Substitutions in an antibody Fv modelled against an HTH hxlR-type domain-containing protein

The target is an HTH hxlR-type domain-containing protein: MKKTKLSSTNQVNKTYLEDVCMGAYALGIIGSRWKFSIFFYLKDRPMRFSELKQSVQGITERMLALNLTEMERDKLLTRTVFAEVPVRVVYELTPIGMALTPVWDQLGNWGMQHKDIVSEDESKSM

The starting Fv, numbered sequentially along each chain, is: VH: QVQLVQSGAEVKKPGASVKVSCKASGYGFNFTWFHWVRQAPGQGLEWMGRIVPVGGYAKYAPRLQDRVTMTRDTSTSTVYMELSSLRSEDTAVYYCARTRTPKYDYWGQGTTVTVSS VL: DVVMTQSPLSLPVTLGQPASISCKSSQSLGSPPDFYLLNWFQQRPGQSPRRLIYWATNRDSGVPDRFSGSGSGTDFTLKISRVEAEDVGVYYCMQTYKIPYTFGQGTRLEIK

Predicted structure:
């Protein structure tokens, strides 16, 4: 089932995809404001679903569940299920999920700079 | 099988720095957590900080954050803890530990650091 | 910082008898009703620490079933149902609820 390595065109395409698609790939993984909010709380400790629901302002149970499922699919966090009834579920960032910290910090820094520039331009127009 | 092998004992003067290494064997170095914990002679355990080797992100105990730096070298599967401006109360055994919740709790053998004039 | 207080600090026990170690935190270590970020470690003489219990009640792999953890909120207990010679050492509780992570002072278990 594994494809053996082929050269020439495949190597050129691989280099291009790594340079371009990795940014797009990353945005596909992290491109939700709800995921940042979930990350913000999970970076400090494991949390239950109810704790996250209470912490993340404005999120519905449906949206929280959807985003947690996507983050688990993408290996950013793990679920640990307590073997009891009713089932209790704990969420915790994986090491690769935690490694997003500097990425989120830099995105926040850029966002602040962009907001400042746009606000200055609007002030000058007024 | 995971093993953590730490660098050898060190004797330092006050005001110096020490850098302790912790070499991990086995798979998954970039996908685990490493902690540093120290134990002064006859005393209990003190958590110093943690590092995630992927990305090199570290978080430190606030009272040590001005003096401690944790780093890694992925090519040698090694994490490092450097403590600067050493004082006599920094005399301790320094442990690295690799943990993955809920599984695997591995500790290095410890590195004795003695700070004396 | 979350302060962790263990008692007793010294615990002489007769072989085959039960032992109980208390750990109290200066604040809750979890969310109600029953998720608590409290761990127990054993350090045998001359050895590195070893985790016995995670999240207050869950026994680590390879830990004998004579060890059990219980408690909630701020009060936690490690019990050894029948002490064996190999259980000699120092036992620490540790919270991972809030940075910095903190340990109790330790409880030295000795055979009488």
């Amino acid at each position: 089932m594994k494809k053996t390595k082929l050269s020439s065109t495949n190597q050129v395409n691989k280099t291009y995809l790594e340079d371009v698609c990795m940014g797009a790939y990353a945005l596909g993984i992290i491109g939700s404001r709800w995921k940042f909010s979930i990350f913000f709380y999970l970076k400090d400790r494991p949390m239950r679903f109810s704790e996250l629901k209470q912490s993340v302002q404005g999120i519905t149970e449906r949206m929280l569940a959807l985003n947690l499922t996507e983050m688990e699919r993408d290996k950013l966090l793990t679920r640990t299920v307590f073997a009891e009834v009713p089932v209790r579920v704990v969420y915790e960032l994986t090491p690769i999920g935690m490694a997003l910290t500097p990425v989120w910090d830099q995105l926040g820094n850029w966002g602040m700079q962009h907001k400042d520039i746009v606000s200055e331009d609007e002030s000058k127009s007024m | 099988q995971v093993q953590l092998v730490q660098s050898g004992a060190e004797v330092k003067k006050p005001g110096a720095s020490v850098k302790v290494s912790c070499k991990a064997s086995g798979y998954g170095f970039n996908f685990t957590w490493f902690h540093w914990v120290r134990q002064a002679p006859g005393q209990g355990l003190e958590w110093m900080g943690r590092i995630v080797p992927v990305g090199g992100y570290a978080k430190y105990a606030p009272r040590l954050q001005d003096r401690v730096t944790m780093t890694r070298d992925t090519s040698t599967s090694t994490v490092y803890m450097e403590l600067s401006s050493l004082r006599s109360e920094d005399t301790a055994v320094y442990y690295c530990a690799r943990t993955r919740t809920p599984k695997y709790d591995y500790w290095g053998q410890g590195t004795t650091v003695t700070v004396s004039s | 910082d979350v302060v962790m207080t263990q008692s007793p600090l010294s615990l002489p026990v007769t072989l085959g008898q039960p032992a109980s170690i208390s750990c109290k935190s200066s604040q809750s270590l979890g969310s109600p009703p029953d998720f608590y970020l409290l761990n127990w470690f054993q350090q045998r003489p001359g050895q590195s620490p070893r985790r016995l219990i995670y999240w207050a009640t869950n026994r680590d792999s390879g830990v004998p079933d004579r060890f059990s953890g219980s408690g909630s909120g701020t009060d936690f207990t490690l019990k050894i149902s029948r002490v064996e010679a190999e259980d000699v050492g120092v036992y620490y509780c540790m919270q991972t609820y809030k940075i910095p992570y903190t340990f109790g002072q330790g409880t030295r278990l000795e055979i009488k």

All structures and binding changes reported here are computational predictions rather than experimental observations.

Bearing the heavy p.Trp33Met and light p.Asp34Glu substitutions, the first design is predicted to bind less strongly than the starting Fv. Originally, heavy Trp33 rests against target Pro95 and Met98, while light Asp34 forms salt bridges with target Arg48 and Arg88 and lies near the like-charged Glu84. Neither new side chain is placed reliably, so the loss cannot be assigned to the missing ring or to the longer acid. The starting Fv remains the template, meaning the best design so far, on which the next is built.

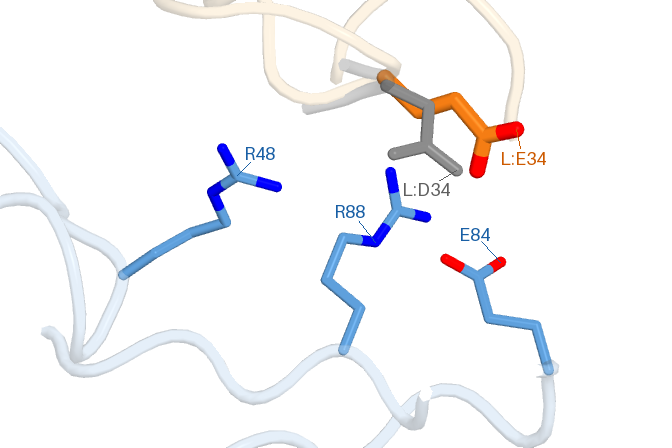
Light p.Asp34Glu, with the old side chain in gray, the new one in orange, and target Arg48, Glu84 and Arg88 in blue. The close-ups each come from a single predicted structure, whose polar contacts are dashed; a bond that most other predictions lack is treated as absent in the text.

The predicted binding outcome for heavy p.Phe31Glu, with the template as the point of comparison, is a gain. Both side chains at this CDR-H1 position only graze target Pro95, so the contacts do not explain the improvement. One possibility is that a charged group suits a largely unengaged position better than a hydrophobic ring does. Heavy Glu31 is carried forward.

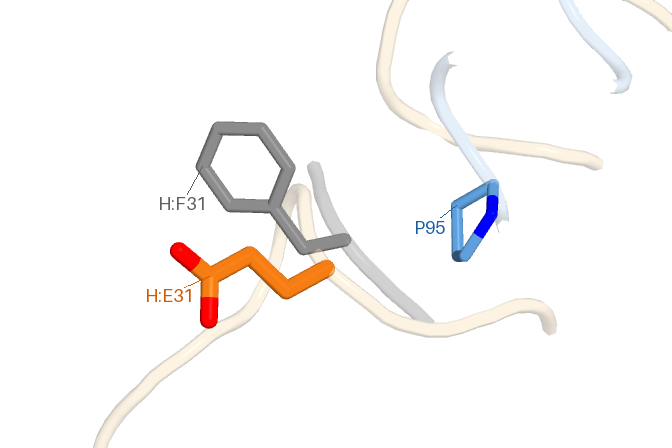
Heavy p.Phe31Glu beside target Pro95.

For light p.Phe35Tyr, modelled binding goes down sharply. In the template, this CDR-L1 phenylalanine nestles among target Pro46, Met47, Arg48, Glu51, Phe82 and Val90. Tyrosine adds only a hydroxyl, which may be hard to accommodate in a close-fitting, partly hydrophobic site, although its placement is too uncertain to confirm this. Light Phe35 is retained.

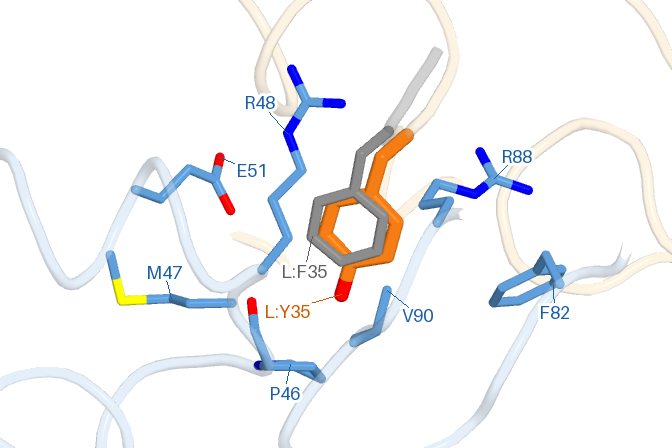
Light p.Phe35Tyr among target Pro46, Met47, Arg48, Glu51, Phe82 and Val90.

For binding to the target, light p.Leu37Tyr is predicted to be detrimental. The CDR-L1 leucine lies against target Arg45 and Pro46. Tyrosine keeps these contacts and adds hydrogen bonds to target Glu51 and the Pro46 backbone. Elsewhere, heavy Pro102 meets target Phe82, and light Tyr97 gains a backbone hydrogen bond with target Arg45. However, light Phe35 loses target Pro46 and Met47, and light Trp55 loses target Thr80. The larger residue may therefore disturb neighbouring packing that is worth more than the new bonds. The template is unchanged.

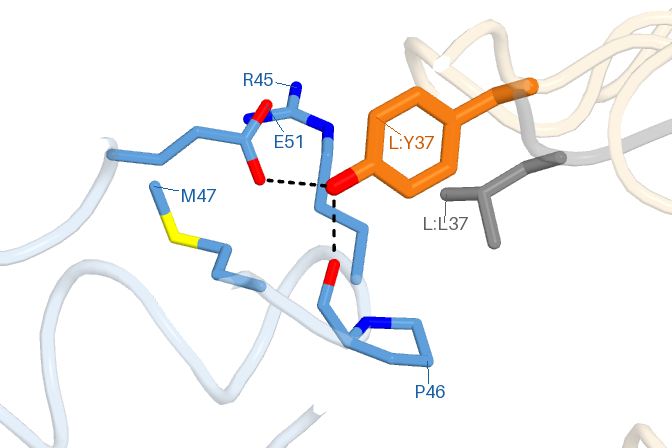
Light p.Leu37Tyr with target Arg45, Pro46, Met47 and Glu51.

Per the model, binding after heavy p.Tyr57Asp moves neither appreciably up nor down relative to the template. The CDR-H2 tyrosine covers the helical target residues Met98, Thr101 and Pro102, whereas aspartate scarcely reaches target Thr101. Light Trp55 also loses its contact with target Thr80. The ring thus appears to contribute little net binding despite its contacts. The substitution is not adopted.

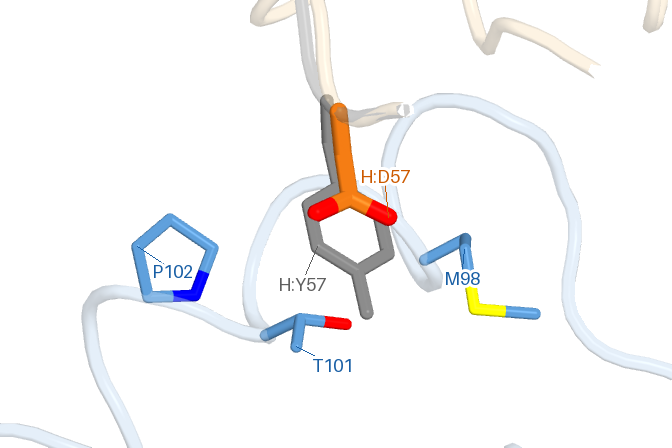
Heavy p.Tyr57Asp facing target Met98, Thr101 and Pro102.

Computed against the template, heavy p.Trp33Tyr is positive for binding. In the current template, this CDR-H1 tryptophan contacts only target Pro95. Tyrosine lies against target Thr94, Pro95 and Met98 and hydrogen-bonds to the backbone of target Leu93 and Thr94. The smaller ring plausibly fits better where the target passes from strand into helix. This design becomes the template.

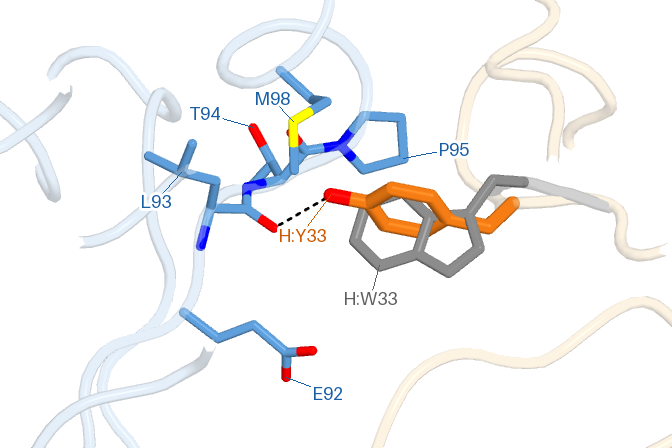
Heavy p.Trp33Tyr with target Leu93, Thr94, Pro95 and Met98.

Bearing heavy p.Arg100Tyr, the binder is expected to bind the target with essentially unchanged strength. The CDR-H3 arginine leans on target Pro95, and tyrosine preserves that contact while adding a hydrogen bond to target Thr78. The new bond may do little more than replace bonds to water. Heavy Arg100 stays.

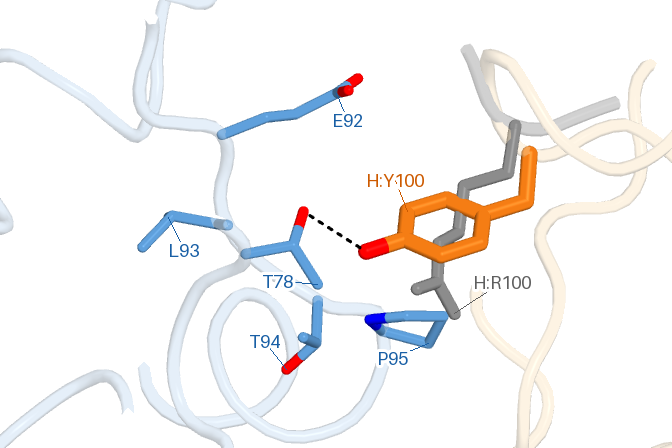
Heavy p.Arg100Tyr near target Thr78, Glu92 and Pro95.

The modelled outcome for heavy p.Tyr33Phe together with light p.Pro32Asp, compared with the template, is a gain in binding. Heavy Phe33 gives up the backbone hydrogen bonds but stays against target Thr94, Pro95 and Met98. In CDR-L1, light Pro32 only brushes target Arg48, whereas aspartate forms a salt bridge with it, hydrogen-bonds to target Ser50 and contacts target Glu51. Nearby, light Phe35 exchanges target Glu51 for Arg48, and light Asp34 is no longer close to target Glu84. Heavy Arg100 loses target Pro95.

The new charge pair is a plausible source of the gain, and the hydroxyl at heavy position 33 seems dispensable in this setting, but neither substitution is tested alone. Both enter the template.

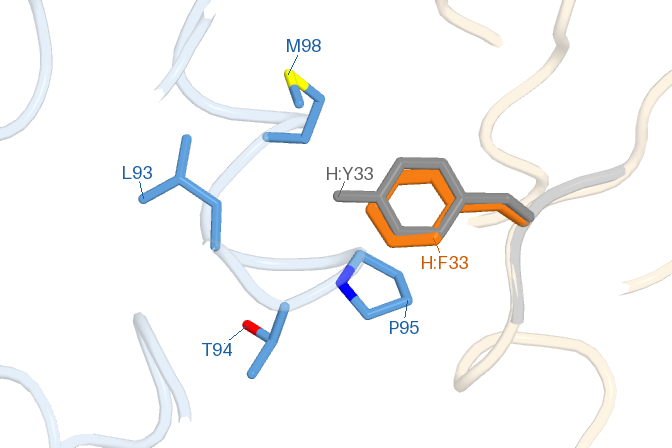
Heavy p.Tyr33Phe alongside target Leu93, Thr94, Pro95 and Met98.

With heavy p.Phe33Ile and light p.Trp55Ile, predicted binding goes down. Heavy Ile33 keeps target Met98 but loses Thr94 and Pro95. In CDR-L2, light Trp55 spans target Pro46, Thr80, Phe82 and Val90, of which isoleucine reaches only Phe82. New hydrogen bonds from heavy Arg50 to the target Lys43 backbone and from heavy Arg100 to target Thr78 evidently do not compensate. Branched aliphatic side chains seem to cover these surfaces less well than flat rings, though each substitution's share is unresolved. Neither is kept.

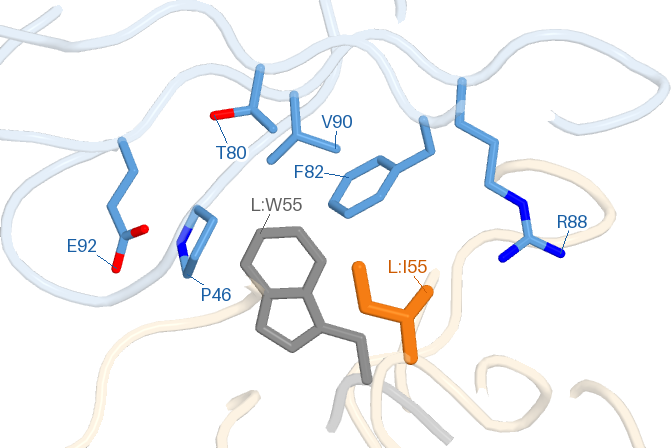
Light p.Trp55Ile with target Pro46, Thr80, Phe82 and Val90.

For computed binding, the combination of heavy p.Thr32Asp and light p.Tyr97Phe is neutral. Heavy position 32, in CDR-H1, makes only marginal contact with target Pro95 before and after. In CDR-L3, light Phe97 preserves both the packing against target Arg45 and the backbone hydrogen bond with it, suggesting that the tyrosine hydroxyl adds little. The template stands.

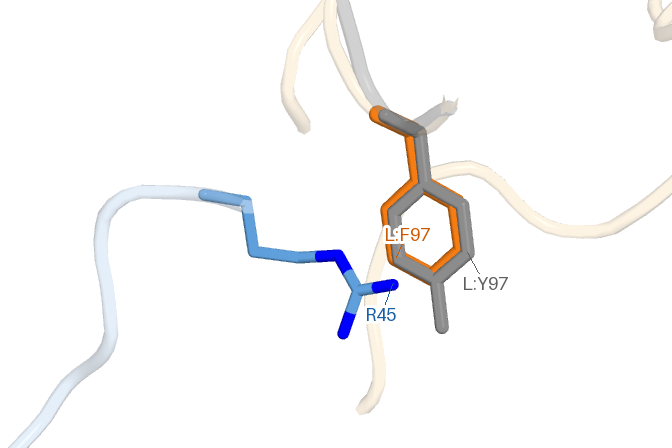
Light p.Tyr97Phe next to target Arg45.

Per the model, binding after heavy p.Thr32Asp and light p.Ser31Asp stays about level with the template. Heavy Asp32 again just skims target Pro95. Light Ser31, in CDR-L1, hydrogen-bonds to target Glu51. Aspartate there makes a backbone hydrogen bond with that glutamate and gains a salt bridge with target Arg45, but also brings a negative charge close to target Glu51. Light Tyr97 loses its backbone hydrogen bond with target Arg45. These effects may roughly cancel, and neither substitution is carried forward.

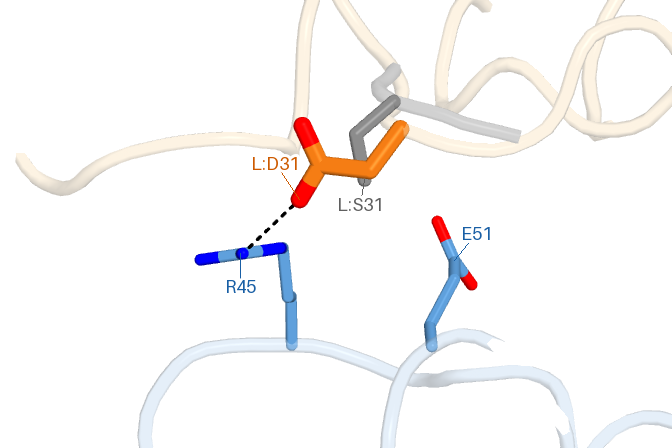
Light p.Ser31Asp with target Arg45 and Glu51.

Computed on its own against the template, heavy p.Thr32Asp is flat for binding. Threonine and aspartate both sit at the fringe of target Pro95, and an added contact between heavy Arg50 and target Met98 brings no evident benefit. This suggests that the light-chain substitutions in the preceding two designs are also close to neutral. Heavy Thr32 remains.

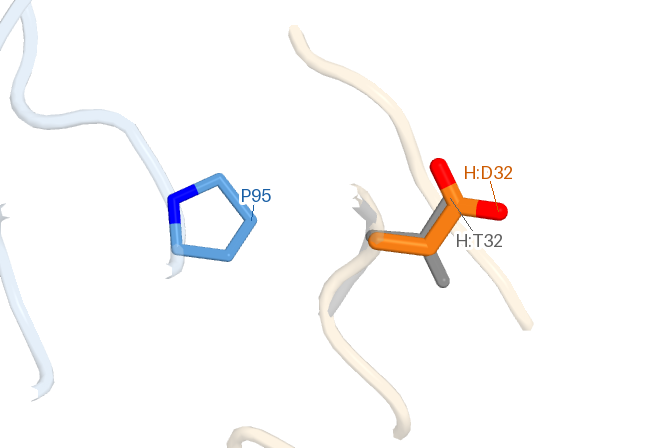
Heavy p.Thr32Asp near target Pro95.

Bearing heavy p.Val52Leu, the binder is predicted to bind less strongly than the template. Both side chains at this CDR-H2 position contact target Pro95 and Met98. With leucine, heavy Tyr57 loses target Thr101, while light Tyr54 gains target Phe82. These shifts do not clearly explain the loss, particularly as the heavy Tyr57 ring appears dispensable. The longer side chain may simply fit less well against the helix, and valine is retained.

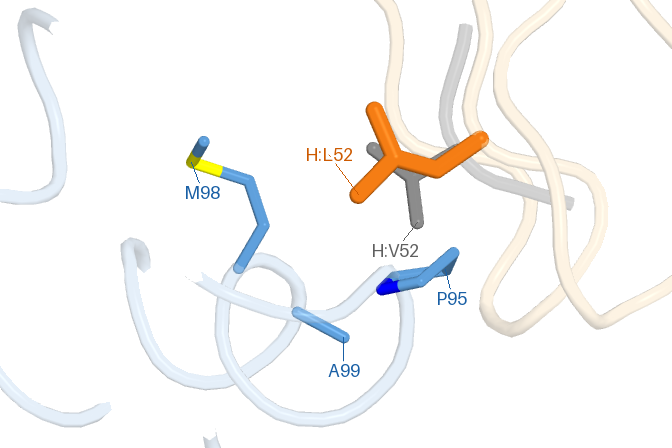
Heavy p.Val52Leu facing target Pro95, Met98 and Ala99.

The predicted binding outcome for heavy p.Tyr57Leu with light p.Asp34Thr, relative to the template, is a wash. Heavy Leu57 keeps target Thr101 but loses target Pro102. Light Thr34 replaces the salt bridge to target Arg88 with a backbone hydrogen bond to that residue and a hydrogen bond to target Arg48. Neutral polar contacts may be able to stand in for the charge pair, although the paired substitutions leave this uncertain. Neither is adopted.

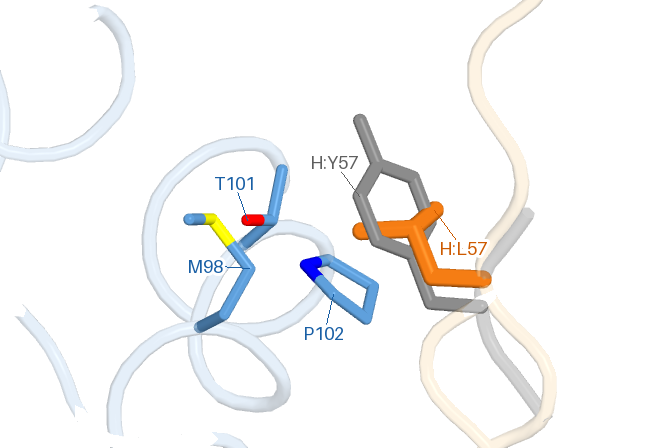
Heavy p.Tyr57Leu with target Met98, Thr101 and Pro102.

The best design overall carries heavy p.Phe31Glu, heavy p.Trp33Phe and light p.Pro32Asp. It is predicted to bind far better than the starting Fv, and its interface is modelled with moderate confidence.

Its sequence is: VH: QVQLVQSGAEVKKPGASVKVSCKASGYGFNETFFHWVRQAPGQGLEWMGRIVPVGGYAKYAPRLQDRVTMTRDTSTSTVYMELSSLRSEDTAVYYCARTRTPKYDYWGQGTTVTVSS VL: DVVMTQSPLSLPVTLGQPASISCKSSQSLGSDPDFYLLNWFQQRPGQSPRRLIYWATNRDSGVPDRFSGSGSGTDFTLKISRVEAEDVGVYYCMQTYKIPYTFGQGTRLEIK

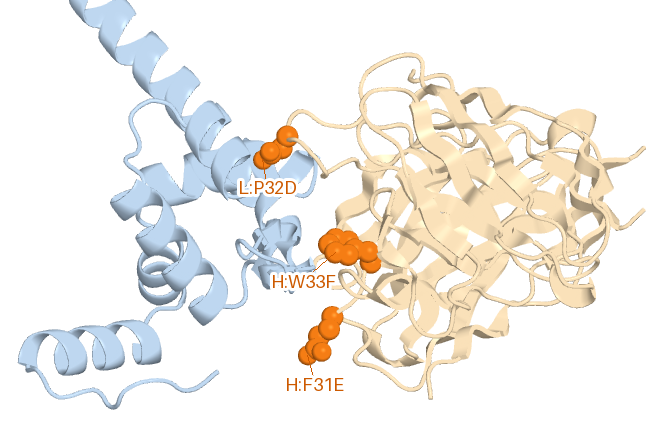
The final complex, with the target in pale blue, the binder in pale orange, and side chains that differ from the start as orange spheres.

Against this target, the predictions favor closely fitted aromatic packing on two surfaces. Around target Pro46, Phe82 and Val90, this comes from light Phe35 and Trp55, flanked by light Leu37 and by a ring at light position 97 against target Arg45. Around target Pro95 and Met98, they favor a single aromatic ring at heavy position 33 and a compact valine at heavy position 52. Glutamate is preferred to phenylalanine at the peripheral heavy position 31. Aspartate at light position 32 complements target Arg48 and Ser50, though its support comes only from a paired substitution. Heavy positions 32, 57 and 100 tolerate the replacements tried.

The predictions argue most strongly against a hydroxyl on light Phe35, and also against extra bulk at light position 37 or heavy position 52. Designs with an aliphatic residue at heavy position 33, combined with either light Glu34 or light Ile55, likewise fare worse. Added hydrogen bonds and salt bridges do not reliably improve modelled binding, especially where they come with disturbed packing or place an acid beside target Glu51 as light Asp31 does.